Editing a nanobody against a PIN domain protein

The target is a PIN domain-containing protein from Methanobacteriaceae, and the sequence here may be just one domain of it. The site is mostly helical, with some loop and strand at its margins, and mixes hydrophobic side chains with charged and polar ones.

Target sequence: MIFIDASFIIALVLEKDEFHEKAVKLLSNIMTEDKIITMPMVVETINLIGSCNGGKVGVKIYEYIKDNYTIINYDKLLDESIIHFLKYDGTLSLADSTAVNVMKNQGISEIYSFDSDFDKVDGIIRVH

Starting nanobody (VHH): QVQLVESGGGLVQAGGSLRLSCTASGRTDDVDLMAWFRQAPGKEREFLATVYLESGRAYYMDSVKGRFTISRDKGKNTVYLQMDSLKPEDTAVYYCTAYNILKITEFYWGQGTQVTVSS

The two are predicted to dock like this:
């Protein structure tokens, strides 16, 4: 199991993204893995894409995520994740904190991300 | 639903060249990329290069960059791998793949073609 961040998804599916080549080169690493993302991170990803690239692109990325990823969502997710948000003094978003929460609870050590903010999190390896 | 047929493998001396080809057929409407992988005995499958069929834009792994060239025949769903300056370490079964960047769980694979590089 691996965790996939919004920045990696954006880089993979948008050919014009500055990290597109890096994401395509990592495709073979992820193709056979269970790919995990949290619902709050999906929401944040789609909001960002929609505001920058328009609603049609946002919907395509949403459908891509549904088709290729395991989306984690449960009632206590934010309550559990808030401790990570506090620990890093809000320098990780609450959505990013849900990634940290799920990774620690499920023993996932690798996050595919072009966001260096994850480098501060103990026990997590950022693949980029 | 997508069938891939590789050809062009064989035996070649170190420093030599080979050109592999692969044609995709069947339900190719959603195929936007084709790629080459290889697998040496006892090793994991290794991604080498990929190309967008429409634009011809290609990406290479560092292990083959400068020695191998991927290209496509636009409109024929055919890709080529030109392999130059071959080394014994390049000995492997070479696999063609076809995929869509938005459907990364639906890679299609050929049967493979053997490349053997003798010293």

Every structure and effect on binding here comes from computation, not experiment. Numbering runs sequentially along each chain and follows no antibody scheme.

The nanobody's CDR2 meets target Glu15, His20 and Glu21. Its CDR3 lies against target Leu12, Val13, Leu27, Met31, Lys35, Tyr64 and Asn68, while its framework covers target Lys25, Ser28 and Met31. Each candidate is one nanobody edit to the parent, meaning the best design so far.

Candidate 1. Y52D replaces a CDR2 tyrosine that packs against target Glu15 and hydrogen-bonds to target His20. It ranks far worse, and the parent stays. The variant cannot be placed on the target with confidence, so there are no new contacts to read. Aspartate probably lacks the reach of the ring, and it brings a negative charge toward a glutamate.

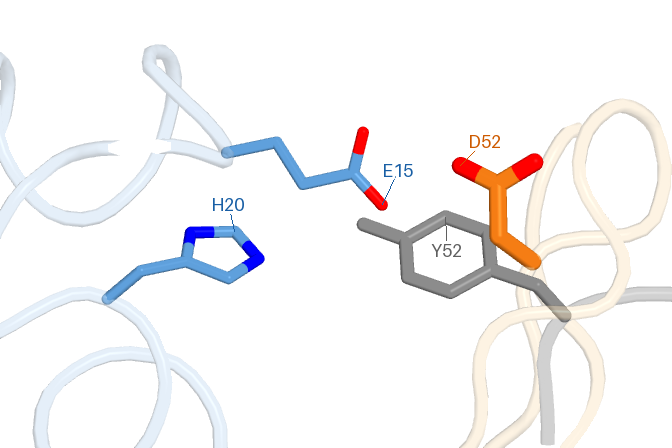
Y52D beside target Glu15 and His20, with the old side chain in gray, the new one in orange and target residues in blue. Throughout, dashed lines are the polar contacts of just the one model drawn; the text follows the consensus of the predictions, so the two can differ.

Candidate 2. Y59F removes the hydroxyl from a CDR2 tyrosine resting on target His20 and Glu21. Predicted affinity is higher, and this becomes the parent. Phe59 keeps the Glu21 contact but not the His20 one, and nanobody Arg57 gains a hydrogen bond to the backbone of target Glu15. The hydroxyl had no evident hydrogen bond to the target, so removing it may cost little and let CDR2 settle.

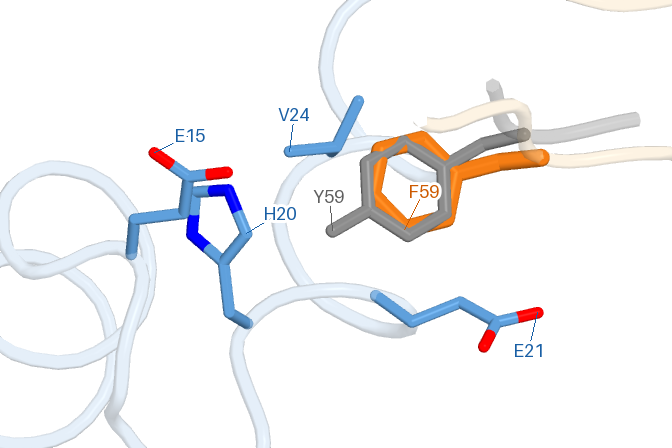
Y59F with target Glu15, His20, Glu21 and Val24.

Candidate 3. L102I changes a CDR3 leucine that, in this parent, packs on target Val13, Lys60 and Tyr64 and makes a backbone hydrogen bond to Asn68. The edit is predicted to impair binding and is dropped. Ile102 retains only Tyr64, and nanobody Ile104 loses its packing and backbone bond with Asn68. Nanobody Lys103 picks up Tyr64 and Thr105 bonds to Asn68, evidently without making up the loss. Branching next to the backbone probably shifts the loop.

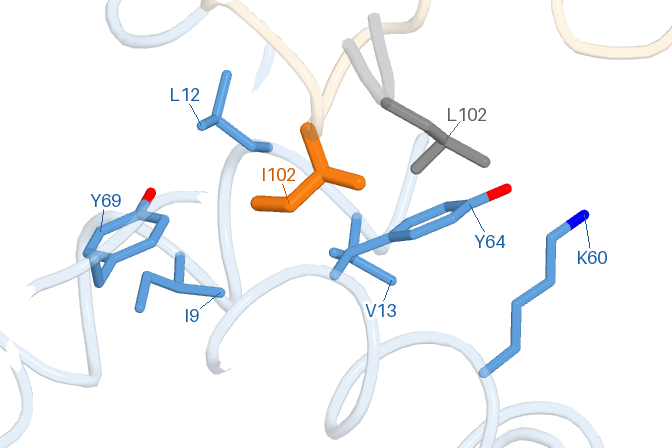
L102I among target Ile9, Leu12, Val13, Lys60, Tyr64 and Tyr69.

Candidate 4. L102G removes that same leucine side chain from its place against target Val13, Lys60 and Tyr64. The candidate ranks worse, so leucine stays. Gly102 still makes the backbone bond to target Asn68, but all its packing is gone. This suggests that the side chain contributes something the backbone bond cannot supply alone.

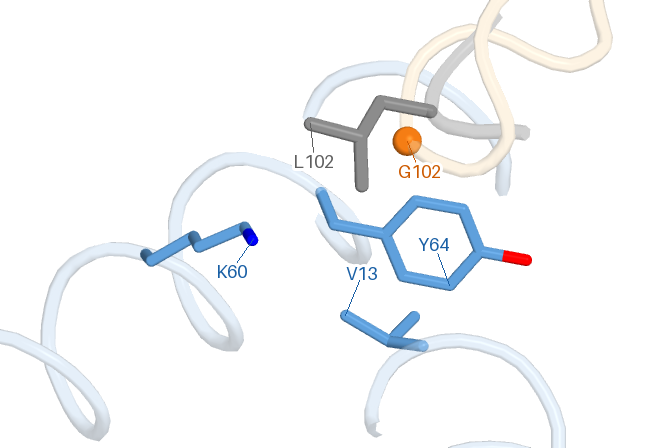
L102G with target Val13, Lys60 and Tyr64.

Candidate 5. Y52D is now made in the Phe59 parent, where Tyr52 still contacts target Glu15 and His20. Predicted affinity is far lower, and the edit is discarded. Once more, no reliable binding arrangement emerges. Whatever Phe59 adds apparently cannot offset a short acid in place of this tyrosine.

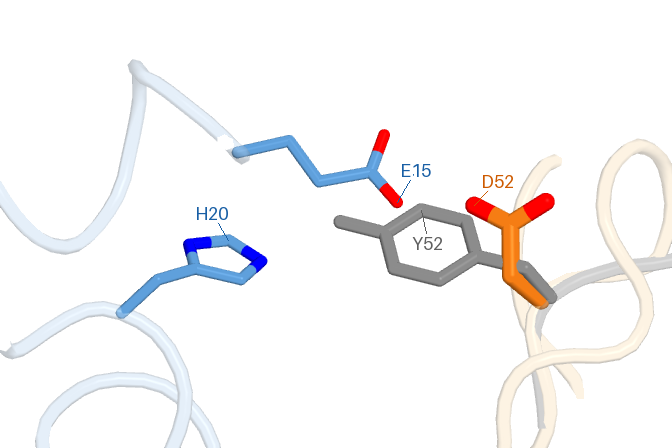
Y52D laid onto the earlier design's pose, with target Glu15 and His20.

Candidate 6. I101L moves the branch point of a CDR3 side chain that packs on target Leu12. It ranks far worse than the parent, which is kept. Leu101 still touches Leu12, and nanobody Phe59 gains target Val24, but nanobody Ile104 loses its backbone bond to target Asn68. These changes do not fully explain so large a drop. Isoleucine may help hold the shape of CDR3.

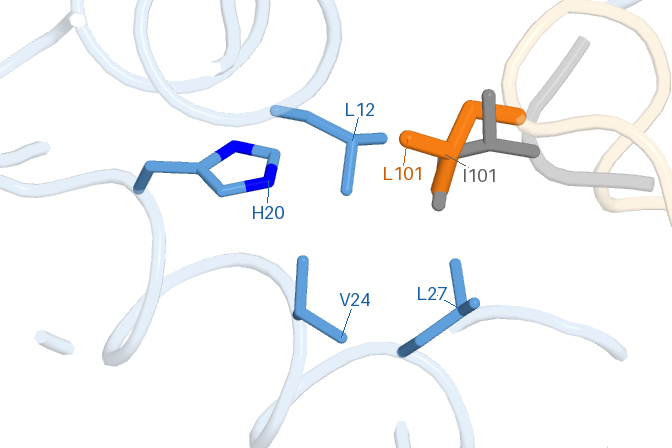
I101L near target Leu12, His20, Val24 and Leu27.

Candidate 7. F59L puts an aliphatic side chain in place of the CDR2 ring that packs on target Glu21. This is predicted to destabilize the complex, so Phe59 remains. Leu59 touches both Glu21 and Val24, so lost contacts do not account for the result. A flat ring may simply cover this helical surface better.

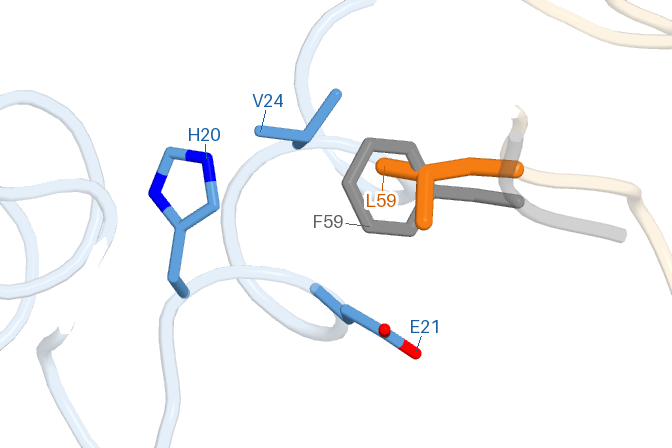
F59L with target His20, Glu21 and Val24.

Candidate 8. L102M puts a longer, unbranched side chain where leucine meets target Val13, Lys60 and Tyr64. The edit is predicted to improve binding and is carried forward. Met102 keeps all three partners and the backbone bond to target Asn68, and elsewhere nanobody Asp62 forms a salt bridge with target Lys25. Flexible methionine probably fits more closely among the valine, the aromatic ring and the lysine's hydrocarbon stem, though the unchanged partners cannot confirm that.

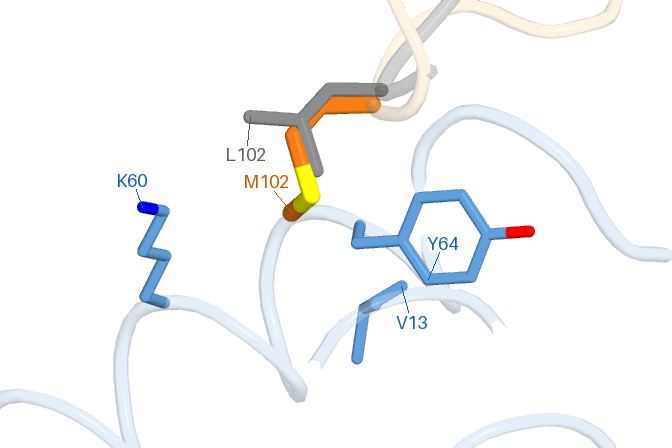
L102M with target Val13, Lys60 and Tyr64.

Candidate 9. T105N changes a CDR3 threonine that only grazes target Lys35 and Asn68. It ranks better, giving a parent with Phe59, Met102 and Asn105. The asparagine hydrogen-bonds to Lys35 and to the backbone of Asn68. Nanobody Ile104 gains packing on target Tyr69, while the Asp62 salt bridge disappears. The amide, which can both donate and accept hydrogen bonds, likely reaches polar partners that threonine could not use well.

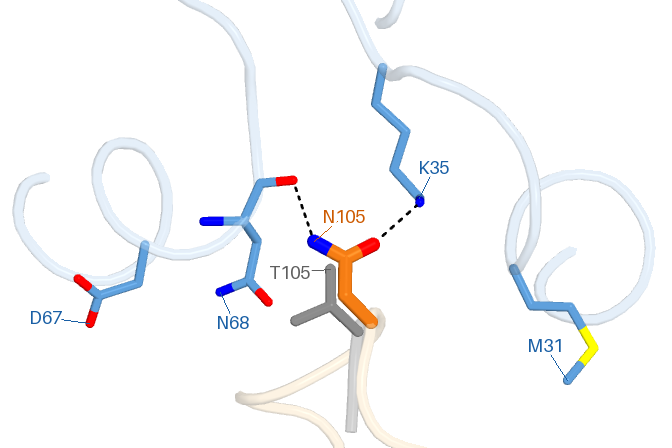
T105N with target Met31, Lys35, Asp67 and Asn68.

Candidate 10. Y99K replaces the CDR3 tyrosine lying against target Leu27. Predicted affinity is far lower, and the parent is unchanged. Lys99 only brushes target Leu27, Ser28 and Met31, and nanobody Ile104 loses a contact it had with target Leu12. A thin, charged chain is probably a poor substitute for a broad ring on this largely hydrophobic patch.

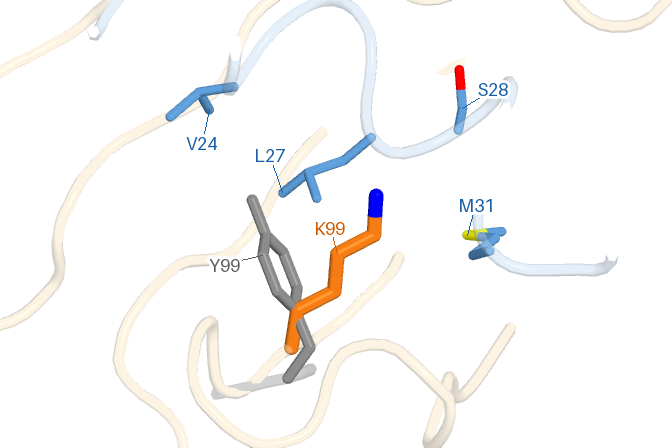
Y99K with target Val24, Leu27, Ser28 and Met31.

Candidate 11. Y52W enlarges the CDR2 ring that packs on target Glu15 and bonds to His20. It ranks worse and is not kept. Trp52 packs on both residues and still hydrogen-bonds to His20, so the contacts give no clear reason. The bulkier indole may make these interactions with less favorable geometry.

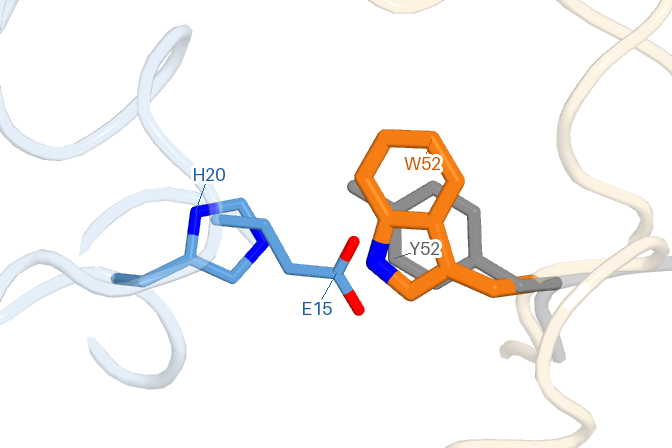
Y52W with target Glu15 and His20.

Candidate 12. M102D introduces an acid where methionine packs on target Val13, Lys60 and Tyr64. The edit is predicted to destabilize the complex greatly, so Met102 stays. Asp102 keeps only the backbone bond to target Asn68 and forms no salt bridge with Lys60. That lysine seems to serve here as a packing surface, which a short, charged side chain cannot use.

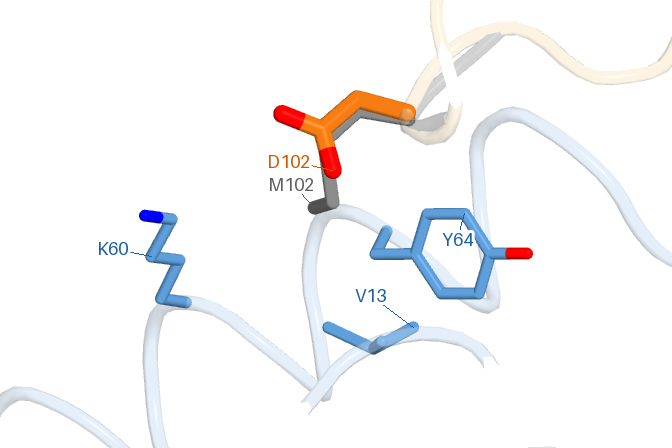
M102D with target Val13, Lys60 and Tyr64.

Candidate 13. M102V sets a short, branched hydrophobe in place of the methionine contacting target Val13, Lys60, Tyr64 and Asn68. It ranks far worse and is dropped. Val102 loses all of these and touches target Ile61 instead. Nanobody Ile104 trades target Tyr69 for Ile30, and Asn105 gives up its bond to the Asn68 backbone for other contacts with that residue. As with isoleucine, branching near the backbone appears to rearrange CDR3, so being hydrophobic is not enough.

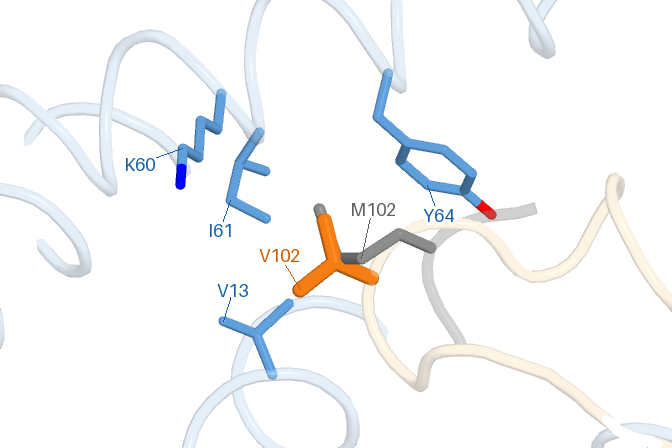
M102V with target Val13, Lys60, Ile61 and Tyr64.

Candidate 14. Y52D is made in the parent carrying Met102 and Asn105, again replacing the tyrosine at target Glu15 and His20. Predicted affinity is much lower, and the tyrosine is retained. Asp52 has no lasting contact with the target. Nanobody Arg57 loses its bond to the Glu15 backbone, and Ile104 loses target Leu12, suggesting that the disturbance spreads beyond CDR2.

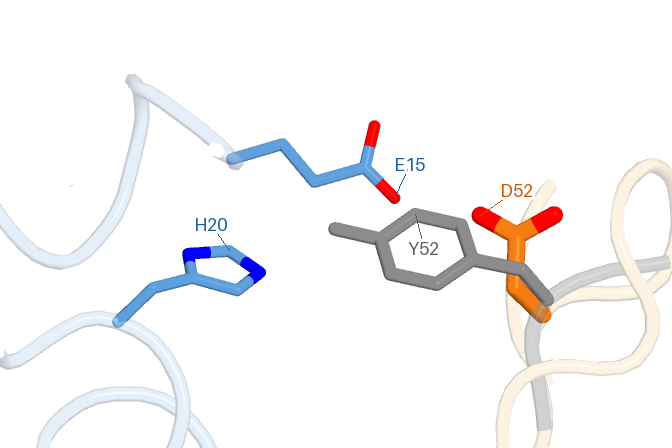
Y52D with target Glu15 and His20.

Candidate 15. Y99M puts a flexible, uncharged chain in place of the CDR3 ring on target Leu27. It is predicted to impair binding severely and is set aside. Met99 hardly reaches Leu27, nanobody Phe37 loses target Met31, and Ile104 loses target Leu12. Since methionine and lysine both rank far worse, the missing ring is a likelier common cause than charge.

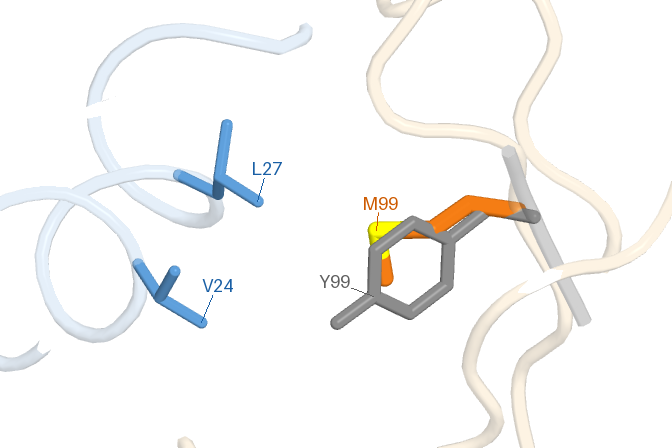
Y99M with target Val24 and Leu27.

Candidate 16. Y52S keeps a hydroxyl but removes the ring that lets Tyr52 meet target Glu15 and His20. The candidate ranks far worse, leaving the parent in place. Ser52 makes no consistent target contact. Serine is neutral, so charge repulsion is probably not the whole story for aspartate: both side chains seem too short.

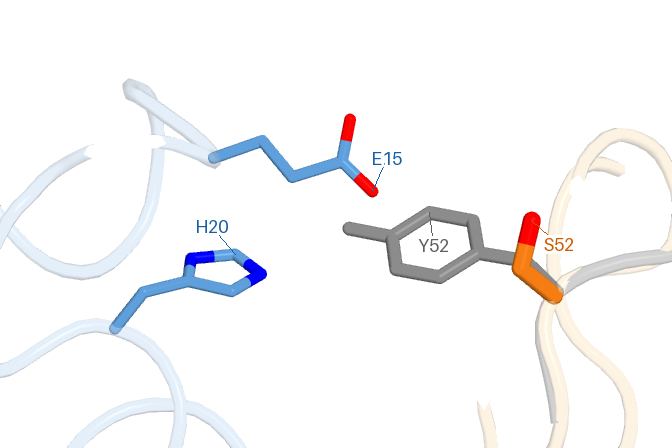
Y52S with target Glu15 and His20.

Candidate 17. Y52Q places a longer, neutral polar chain where tyrosine packs on target Glu15 and bonds to His20. Predicted affinity is far lower, and the edit is not adopted. Gln52 hydrogen-bonds to Glu15 but loses His20, and nanobody Arg57 loses both its salt bridge and its backbone bond to Glu15. Target Met31 also trades nanobody Phe37 for Tyr99. The ring may help hold Glu15 and Arg57 together, a job that a single polar contact does not do.

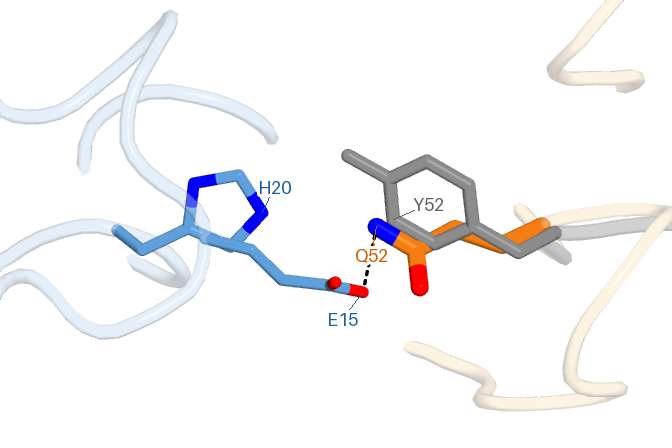
Y52Q with target Glu15 and His20.

The best design overall is candidate 9, which carries Y59F, L102M and T105N. It ranks far better than the starting nanobody, and its interface is predicted with confidence.

Final sequence: QVQLVESGGGLVQAGGSLRLSCTASGRTDDVDLMAWFRQAPGKEREFLATVYLESGRAFYMDSVKGRFTISRDKGKNTVYLQMDSLKPEDTAVYYCTAYNIMKINEFYWGQGTQVTVSS

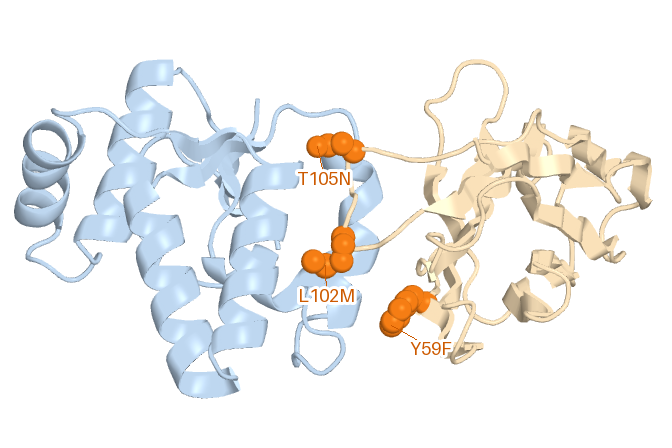
The final complex, with the target in pale blue, the nanobody in pale orange and side chains that differ from the start as orange spheres.

In CDR2, the predictions favor aromatic rings. Tyr52 packs on target Glu15 and bonds to His20, with Arg57 also pairing with Glu15. Tryptophan at 52 costs less than aspartate, serine or glutamine, but none matches tyrosine. At 59, phenylalanine is preferred to tyrosine or leucine, and in the final model it covers target Glu21 and Val24.

In CDR3, they favor tyrosine at 99 against target Leu27, isoleucine at 101 against Leu12, and a long, flexible hydrophobe at 102 against Val13, Lys60 and Tyr64. Asparagine at 105 supplies hydrogen bonds to target Lys35 and the Asn68 backbone. Nanobody Ile104 and framework residues Phe37, Phe47, Tyr60, Met61 and Trp109, along with Phe107 in CDR3, complete the modelled interface, though their preferences are untested.

The predictions argue against losing the ring at 52 or 99, against leucine at 101, and against short, acidic or beta-branched side chains at 102. Even conservative swaps deserve caution when they loosen the backbone hydrogen bonds between CDR3 and target Asn68.